# Fitting a nanobody to a putative gamma-glutamylcyclotransferase

How does a binder grip a surface where oily side chains and tyrosine rings lie beside charged groups and exposed backbone? Burying nonpolar surface is favorable, but a polar group stripped of water needs a new partner. This is the problem posed by a site on a putative gamma-glutamylcyclotransferase from Bacteroidota.

Target sequence: MHYLFSYGTLQDPEIQEQLFGRKMKAEPDVLLGYELSSQKAYGQYPQITKSQNADAKIEGVALELSEEELERADNYEGPEYTRISVRLKSGKPAWAYVAK

Starting nanobody (VHH): QVQLVESGGGLVQPGGSLRLSCAASGFIFNIYNMNWVRQPPGKGLEWVSGIEPLKGKTTYADSVEGRFTIIRDNDKKMVYLQMTSLKTEDTAVYYCARYGSSPLGGFAGHEGQGTQVTVSS

Modelled complex:
């Protein structure tokens, strides 16, 4: 089993149900040391990046996924995102999607 | 297999209107962000507009806001771009594109052949 930190559309139970076949038990959590970029340029996604501000944080939820469900999440997020390994404020090791 | 098929392009005078269509198949259409992007002659891809799944929040590039309207029909798996007040600068090949989650929406690469829009007197 894996934890995925979701700060986007995978937080939505309707999307979870269609993608995974179930609504997830969402555990509120925080990713410290990252900030959400605001990008208007062509080809850029809004994404999380490491912040120079040590107080930066992103609020979201931790989702517990099987290996198969994590593969479905990868396919859903698409080729412009990749997973990185992070540690959440709760102490959970988790994956988070960032733009490539 | 994912397929996106764009249509509805053509030659139009400045100030005119066109409606582009995108037919989608091969994926769970209702849960993806859908977008229009365009490639002007001799230039790279430019994001035009996006529409979120479920609630249907729309976003637009500054250059088209107020003139273009993105619409999705989840039952028919279609995305449309209603273009009005067309300018010569809108001349491009138009593509629809999908991608999964992002906190604010965004852009993925295109997967279809596109449809040519030419705005010229």

Numbering is sequential along each chain and follows no antibody scheme. All edits are in the binder. The structures and binding effects are computed estimates that only experiments could confirm.

## 1. S102F

What happens when a small serine in CDR3, the third binding loop, becomes phenylalanine?

Result: Predicted binding is weaker than for the start. Binder S102 rests against target Y81, while the variant has no reliable placement. The ring may be hard to accommodate in this version of the binder.

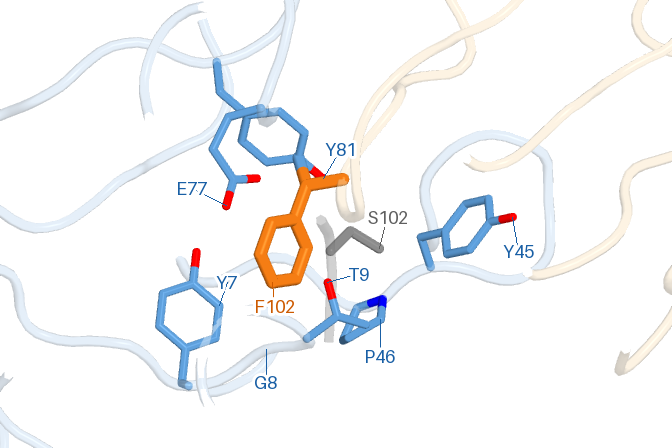
S102F near target Y7, P46 and Y81, with the old side chain gray, the new one orange and target residues blue. Dashes in these pictures mark polar contacts in a single prediction; a bond that most other predictions lack is treated as absent in the text.

## 2. S102R

How does arginine fare at the same position?

Result: Predicted affinity falls sharply. Serine's contact with target Y81 gives way to an uncertain binding geometry. A long, charged side chain plausibly suits this aromatic neighborhood poorly.

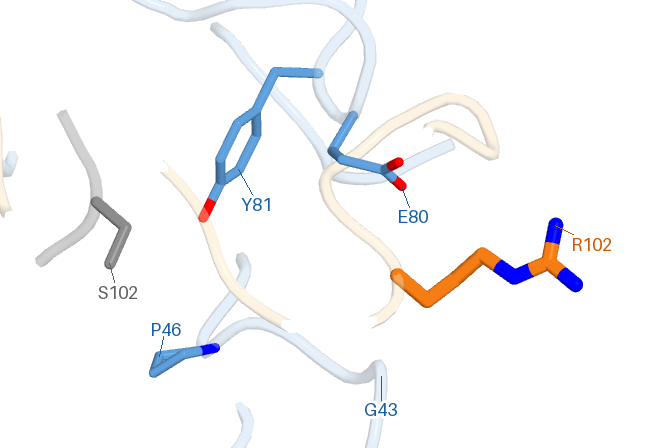
S102R overlaid on the earlier pose, with target P46, E80 and Y81.

## 3. L54R/G100Y

What follows from adding a charge to CDR2 and a ring to CDR3?

Result: The pair is far inferior by the score. Binder L54 touches target D12 and I15, and binder G100 shares a backbone hydrogen bond with target Y76. Neither replacement can be located confidently, and either could be responsible.

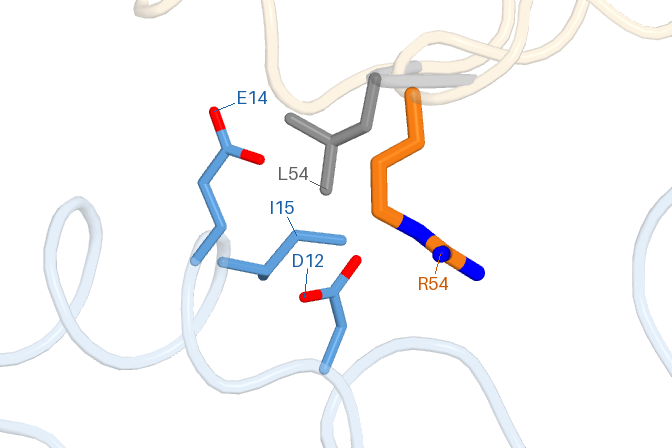
L54R with target D12, E14 and I15.

## 4. S101R

What does arginine do in place of CDR3's other serine?

Result: Predicted binding is much weaker, with no dependable pose. Binder S101 hydrogen-bonds to the backbone of target T9 and, through its own backbone, to target E77. Arginine probably cannot fit so close to the target's main chain.

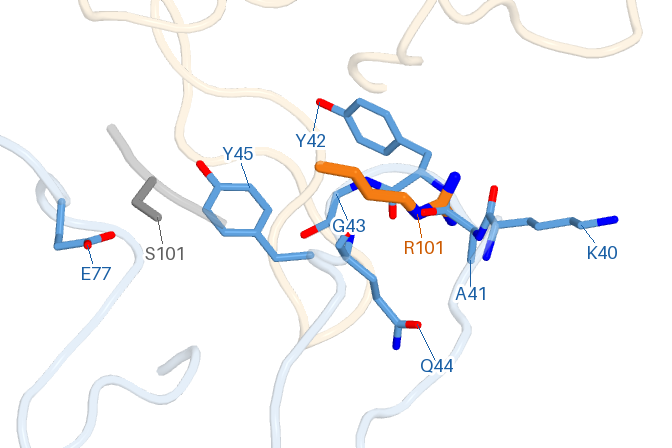
S101R overlaid on the earlier pose, with target Y42, Y45 and E77.

## 5. L54I/F107G

What if a CDR2 leucine becomes its isomer while CDR3 loses a ring?

Result: Predicted affinity rises, and this becomes the running best. Binder I54 keeps leucine's contact with target I15 and trades D12 for E14. Binder F107 lay against target Y42 and G43, whereas glycine makes no lasting contact. Better helix packing or a freer CDR3 could explain the gain, but the edits are not tested separately.

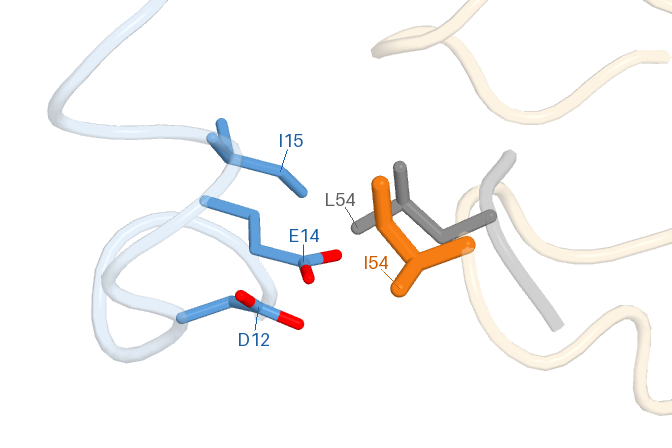
L54I with target D12, E14 and I15.

## 6. P53Q

With L54I/F107G carried forward, how does glutamine compare with CDR2's proline?

Result: It is far inferior by the score. Binder P53 sits against target I15, and the variant's placement is unresolved. A flexible amide seems a poor substitute for a compact, nonpolar ring.

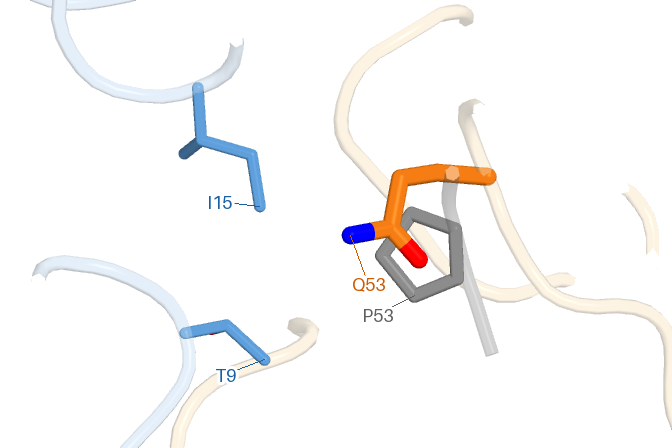
P53Q with target T9 and I15.

## 7. P53I

What about nonpolar isoleucine there?

Result: Predicted affinity falls steeply. No trustworthy arrangement replaces proline's packing against target I15, suggesting that hydrophobicity alone is insufficient.

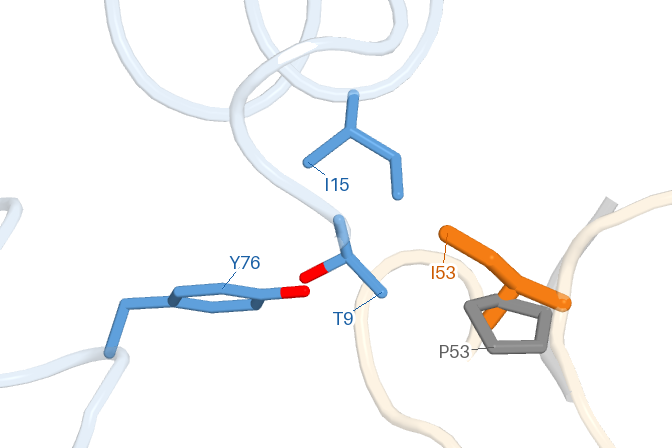
P53I overlaid on the earlier pose, with target T9, I15 and Y76.

## 8. P53T

And how does threonine behave at that position?

Result: Predicted binding is weaker. Threonine only grazes target I15, where proline packs. As the smallest of the three replacements costs least, compactness may matter, alongside proline's restraint of the backbone.

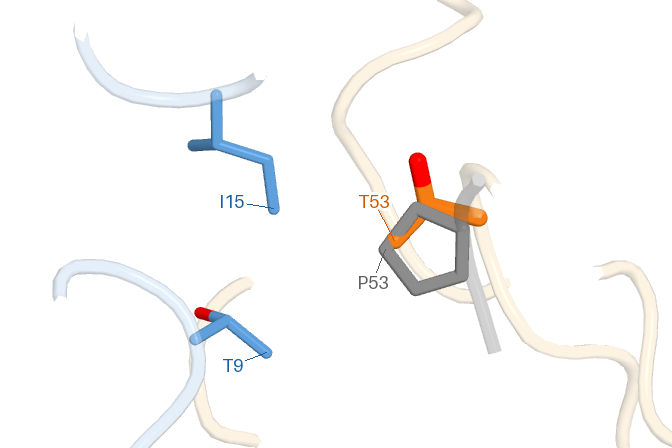
P53T with target T9 and I15.

## 9. S101K

What comes of exchanging this CDR3 serine for lysine?

Result: Predicted affinity falls. The backbone hydrogen bond to target E77 disappears, lysine finds no steady partner, and the binder shifts. Like arginine, it may be too long for this spot.

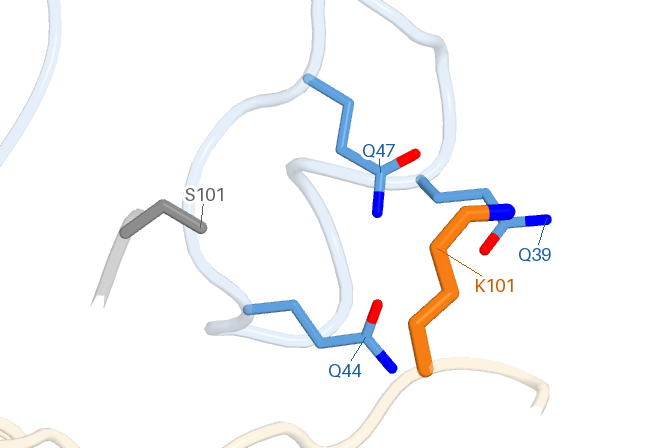
S101K with target Q39, Q44 and Q47, the old binder overlaid on the new pose.

## 10. L104T

How does a smaller, polar residue in mid-CDR3 affect the design?

Result: Predicted binding is essentially unchanged, and the edit is not kept. Leucine's packing against target P46 is replaced by hydrogen bonds from the binder's backbone to target Y81 and the backbone of P46. The exchange may be roughly even.

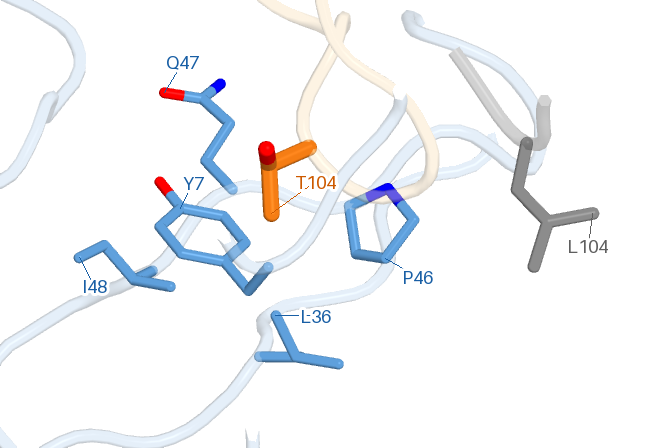
L104T with target Y7, L36 and P46, the old binder overlaid on the new pose.

## 11. I31L

What is the effect of moving one methyl branch in CDR1?

Result: Predicted binding is far weaker. Binder I31 nestles among target I15, Q18, L19 and Y76, and its backbone hydrogen-bonds to Y76. Leucine is similarly oily yet yields no reliable pose, so this patch between helices appears to select for shape.

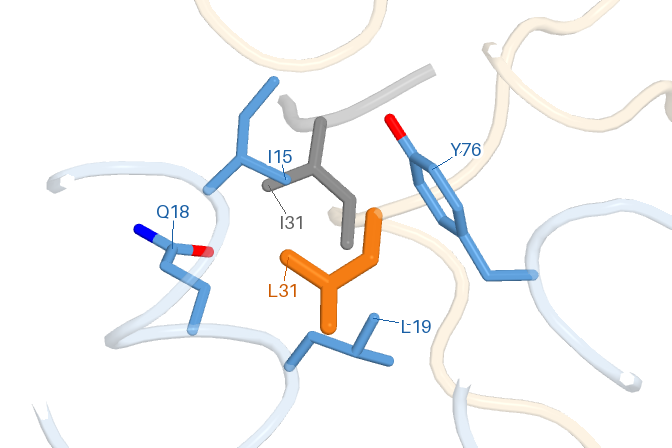
I31L with target I15, Q18, L19 and Y76.

## 12. I31W/Y32W

How do two adjacent tryptophans fare in CDR1?

Result: They are far inferior by the score. Binder I31 and Y32 both lean on target Y76, whereas the variant's docking is uncertain. Crowding is a plausible cause, though neither edit can be singled out.

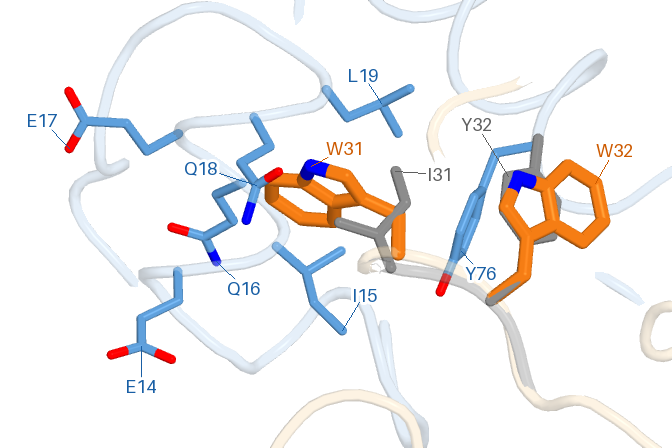
I31W/Y32W overlaid on the earlier pose, with target I15, Q18, L19 and Y76.

## 13. I31S/G107V

Suppose that isoleucine becomes serine while a CDR3 glycine becomes valine?

Result: Predicted affinity falls greatly, and neither new residue is confidently placed. Binder G107 had no stable contact to lose, while serine probably cannot cover target I15 and L19 as isoleucine does. Valine could also disturb CDR3.

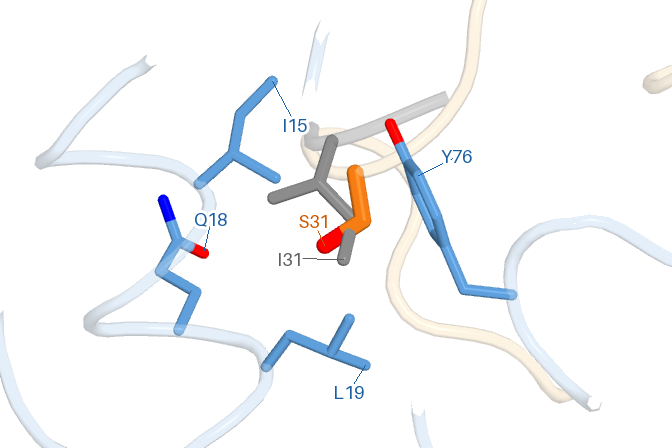
I31S overlaid on the earlier pose, with target I15, Q18, L19 and Y76.

## 14. G109L

What happens when a glycine late in CDR3 gains a side chain?

Result: The variant is inferior by the score. Glycine has no steady partner, while leucine reaches target P79 and E80. These added contacts do not explain the loss.

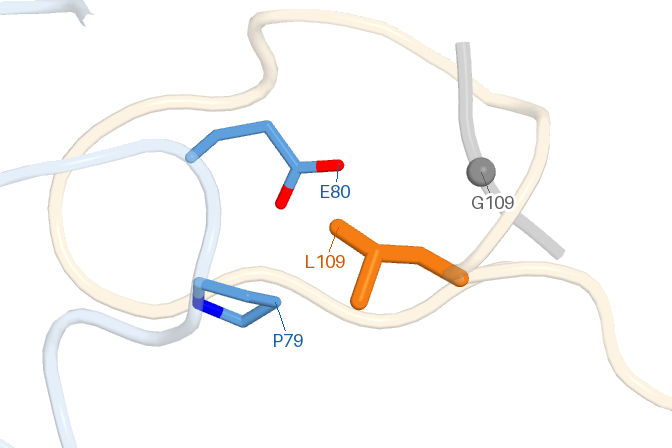
G109L with target P79 and E80.

## 15. I28S

How does serine compare with isoleucine early in CDR1?

Result: Predicted binding is much weaker. Binder I28 lies against target Q18, and the variant has no clear placement. Isoleucine's bulk may support both that contact and the loop's shape.

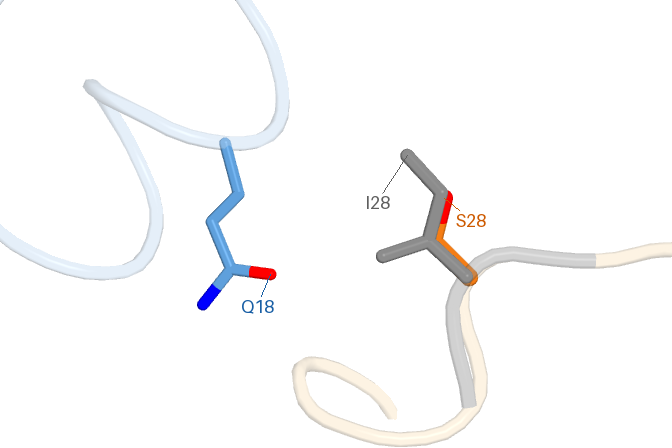
I28S overlaid on the earlier pose, with target Q18.

## 16. Y32I/G105T

What do beta-branched residues bring to these CDR1 and CDR3 positions?

Result: Predicted affinity falls sharply, and the geometry becomes uncertain. Binder Y32 meets target Y76, while binder G105 has no persistent contact. Losing the ring, restricting the loop, or both could be responsible.

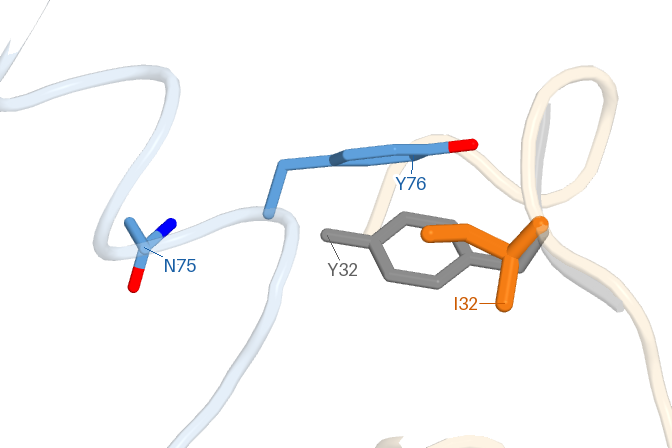
Y32I overlaid on the earlier pose, with target N75 and Y76.

## 17. S102F

How does this phenylalanine fare in a binder carrying L54I/F107G?

Result: Predicted binding is stronger, and S102F joins the running best. Serine has no steady contact in this background, whereas the ring packs against target Y7, G8 and Y81, plausibly suiting their largely aromatic surface. Binder S101 also gains contact with target G8. The same edit lost in trial 1, so its value depends on one or both of the intervening edits.

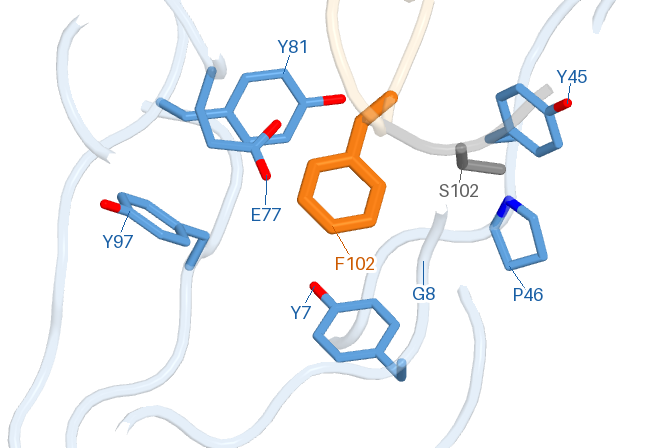
S102F with target Y7, G8 and Y81.

## 18. L104Y

What changes when tyrosine replaces the mid-CDR3 leucine?

Result: The variant is superior by the score and becomes the running best. Leucine now only brushes target Q44, Q47 and Y81, whereas tyrosine rests on target K40. An aromatic face can suit both lysine's hydrocarbon stem and its charge, which may explain the gain.

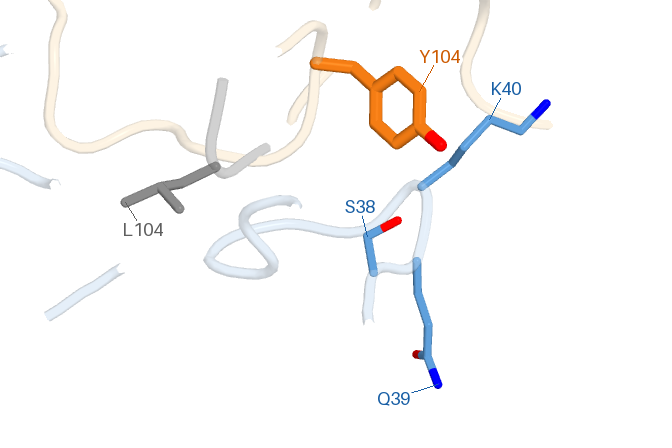
L104Y with target S38, Q39 and K40, the old binder overlaid on the new pose.

## 19. I54L/F102S

What if these two positions return to their starting residues?

Result: Predicted affinity falls a long way, so neither edit is kept. Binder L54 retains target E14 and I15 and adds D12. Binder F102 packed against target Y7, P46 and Y81, but serine merely skims Y7 and E77. Binder I28 also loses target Q18. The missing ring is a likely contributor, though this pair does not isolate it.

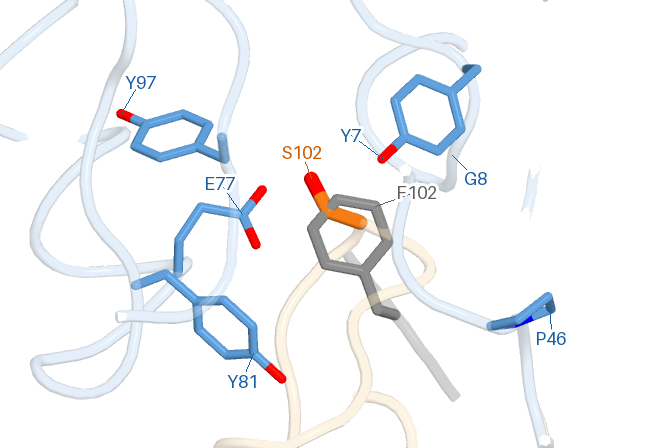
F102S with target Y7, P46, E77 and Y81.

## What this target wants

The best design comes from trial 18 and carries L54I/S102F/L104Y/F107G. Its predicted binding is far stronger than the start's, and its interface is modelled with moderate confidence.

Final sequence: QVQLVESGGGLVQPGGSLRLSCAASGFIFNIYNMNWVRQPPGKGLEWVSGIEPIKGKTTYADSVEGRFTIIRDNDKKMVYLQMTSLKTEDTAVYYCARYGSFPYGGGAGHEGQGTQVTVSS

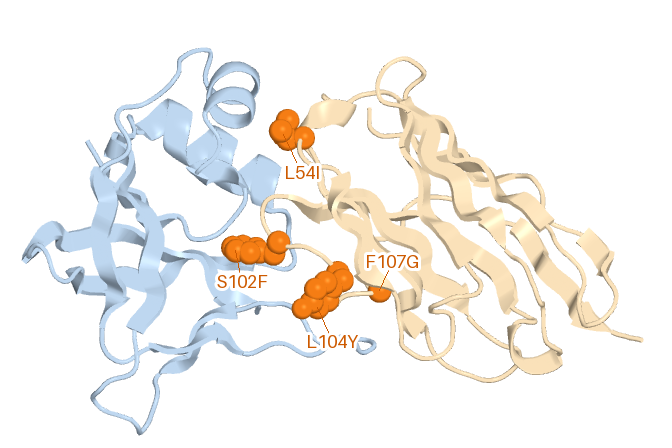
The final complex, with the target pale blue, the binder pale orange and side chains that differ from the start as orange spheres.

Against the target's helices, the predictions favor precisely shaped, largely nonpolar side chains. Binder I31 fits among target I15, Q18, L19 and Y76, flanked by binder I28 and Y32, while binder P53 and I54 cover target I15.

Against the loops and strands, they favor a small hydrogen-bonding residue followed by aromatic rings. Binder S101 bonds to target T9 and E77, binder F102 meets target Y7, P46 and Y81, and binder Y104 lies on target K40. The ring at 102 is favored with I54 and G107 present. Binder L45, W47 and Y99, never edited, touch target Y42, K40 and Y45 respectively, and binder G105 shares a backbone hydrogen bond with target G43.

The predictions disfavor long positive side chains at binder position 101, arginine at 102, leucine at 109, and every tested replacement of I28, I31 or P53. They favor preserving those close fits and trying rings where CDR3 touches loosely, judging each in the binder that will carry it.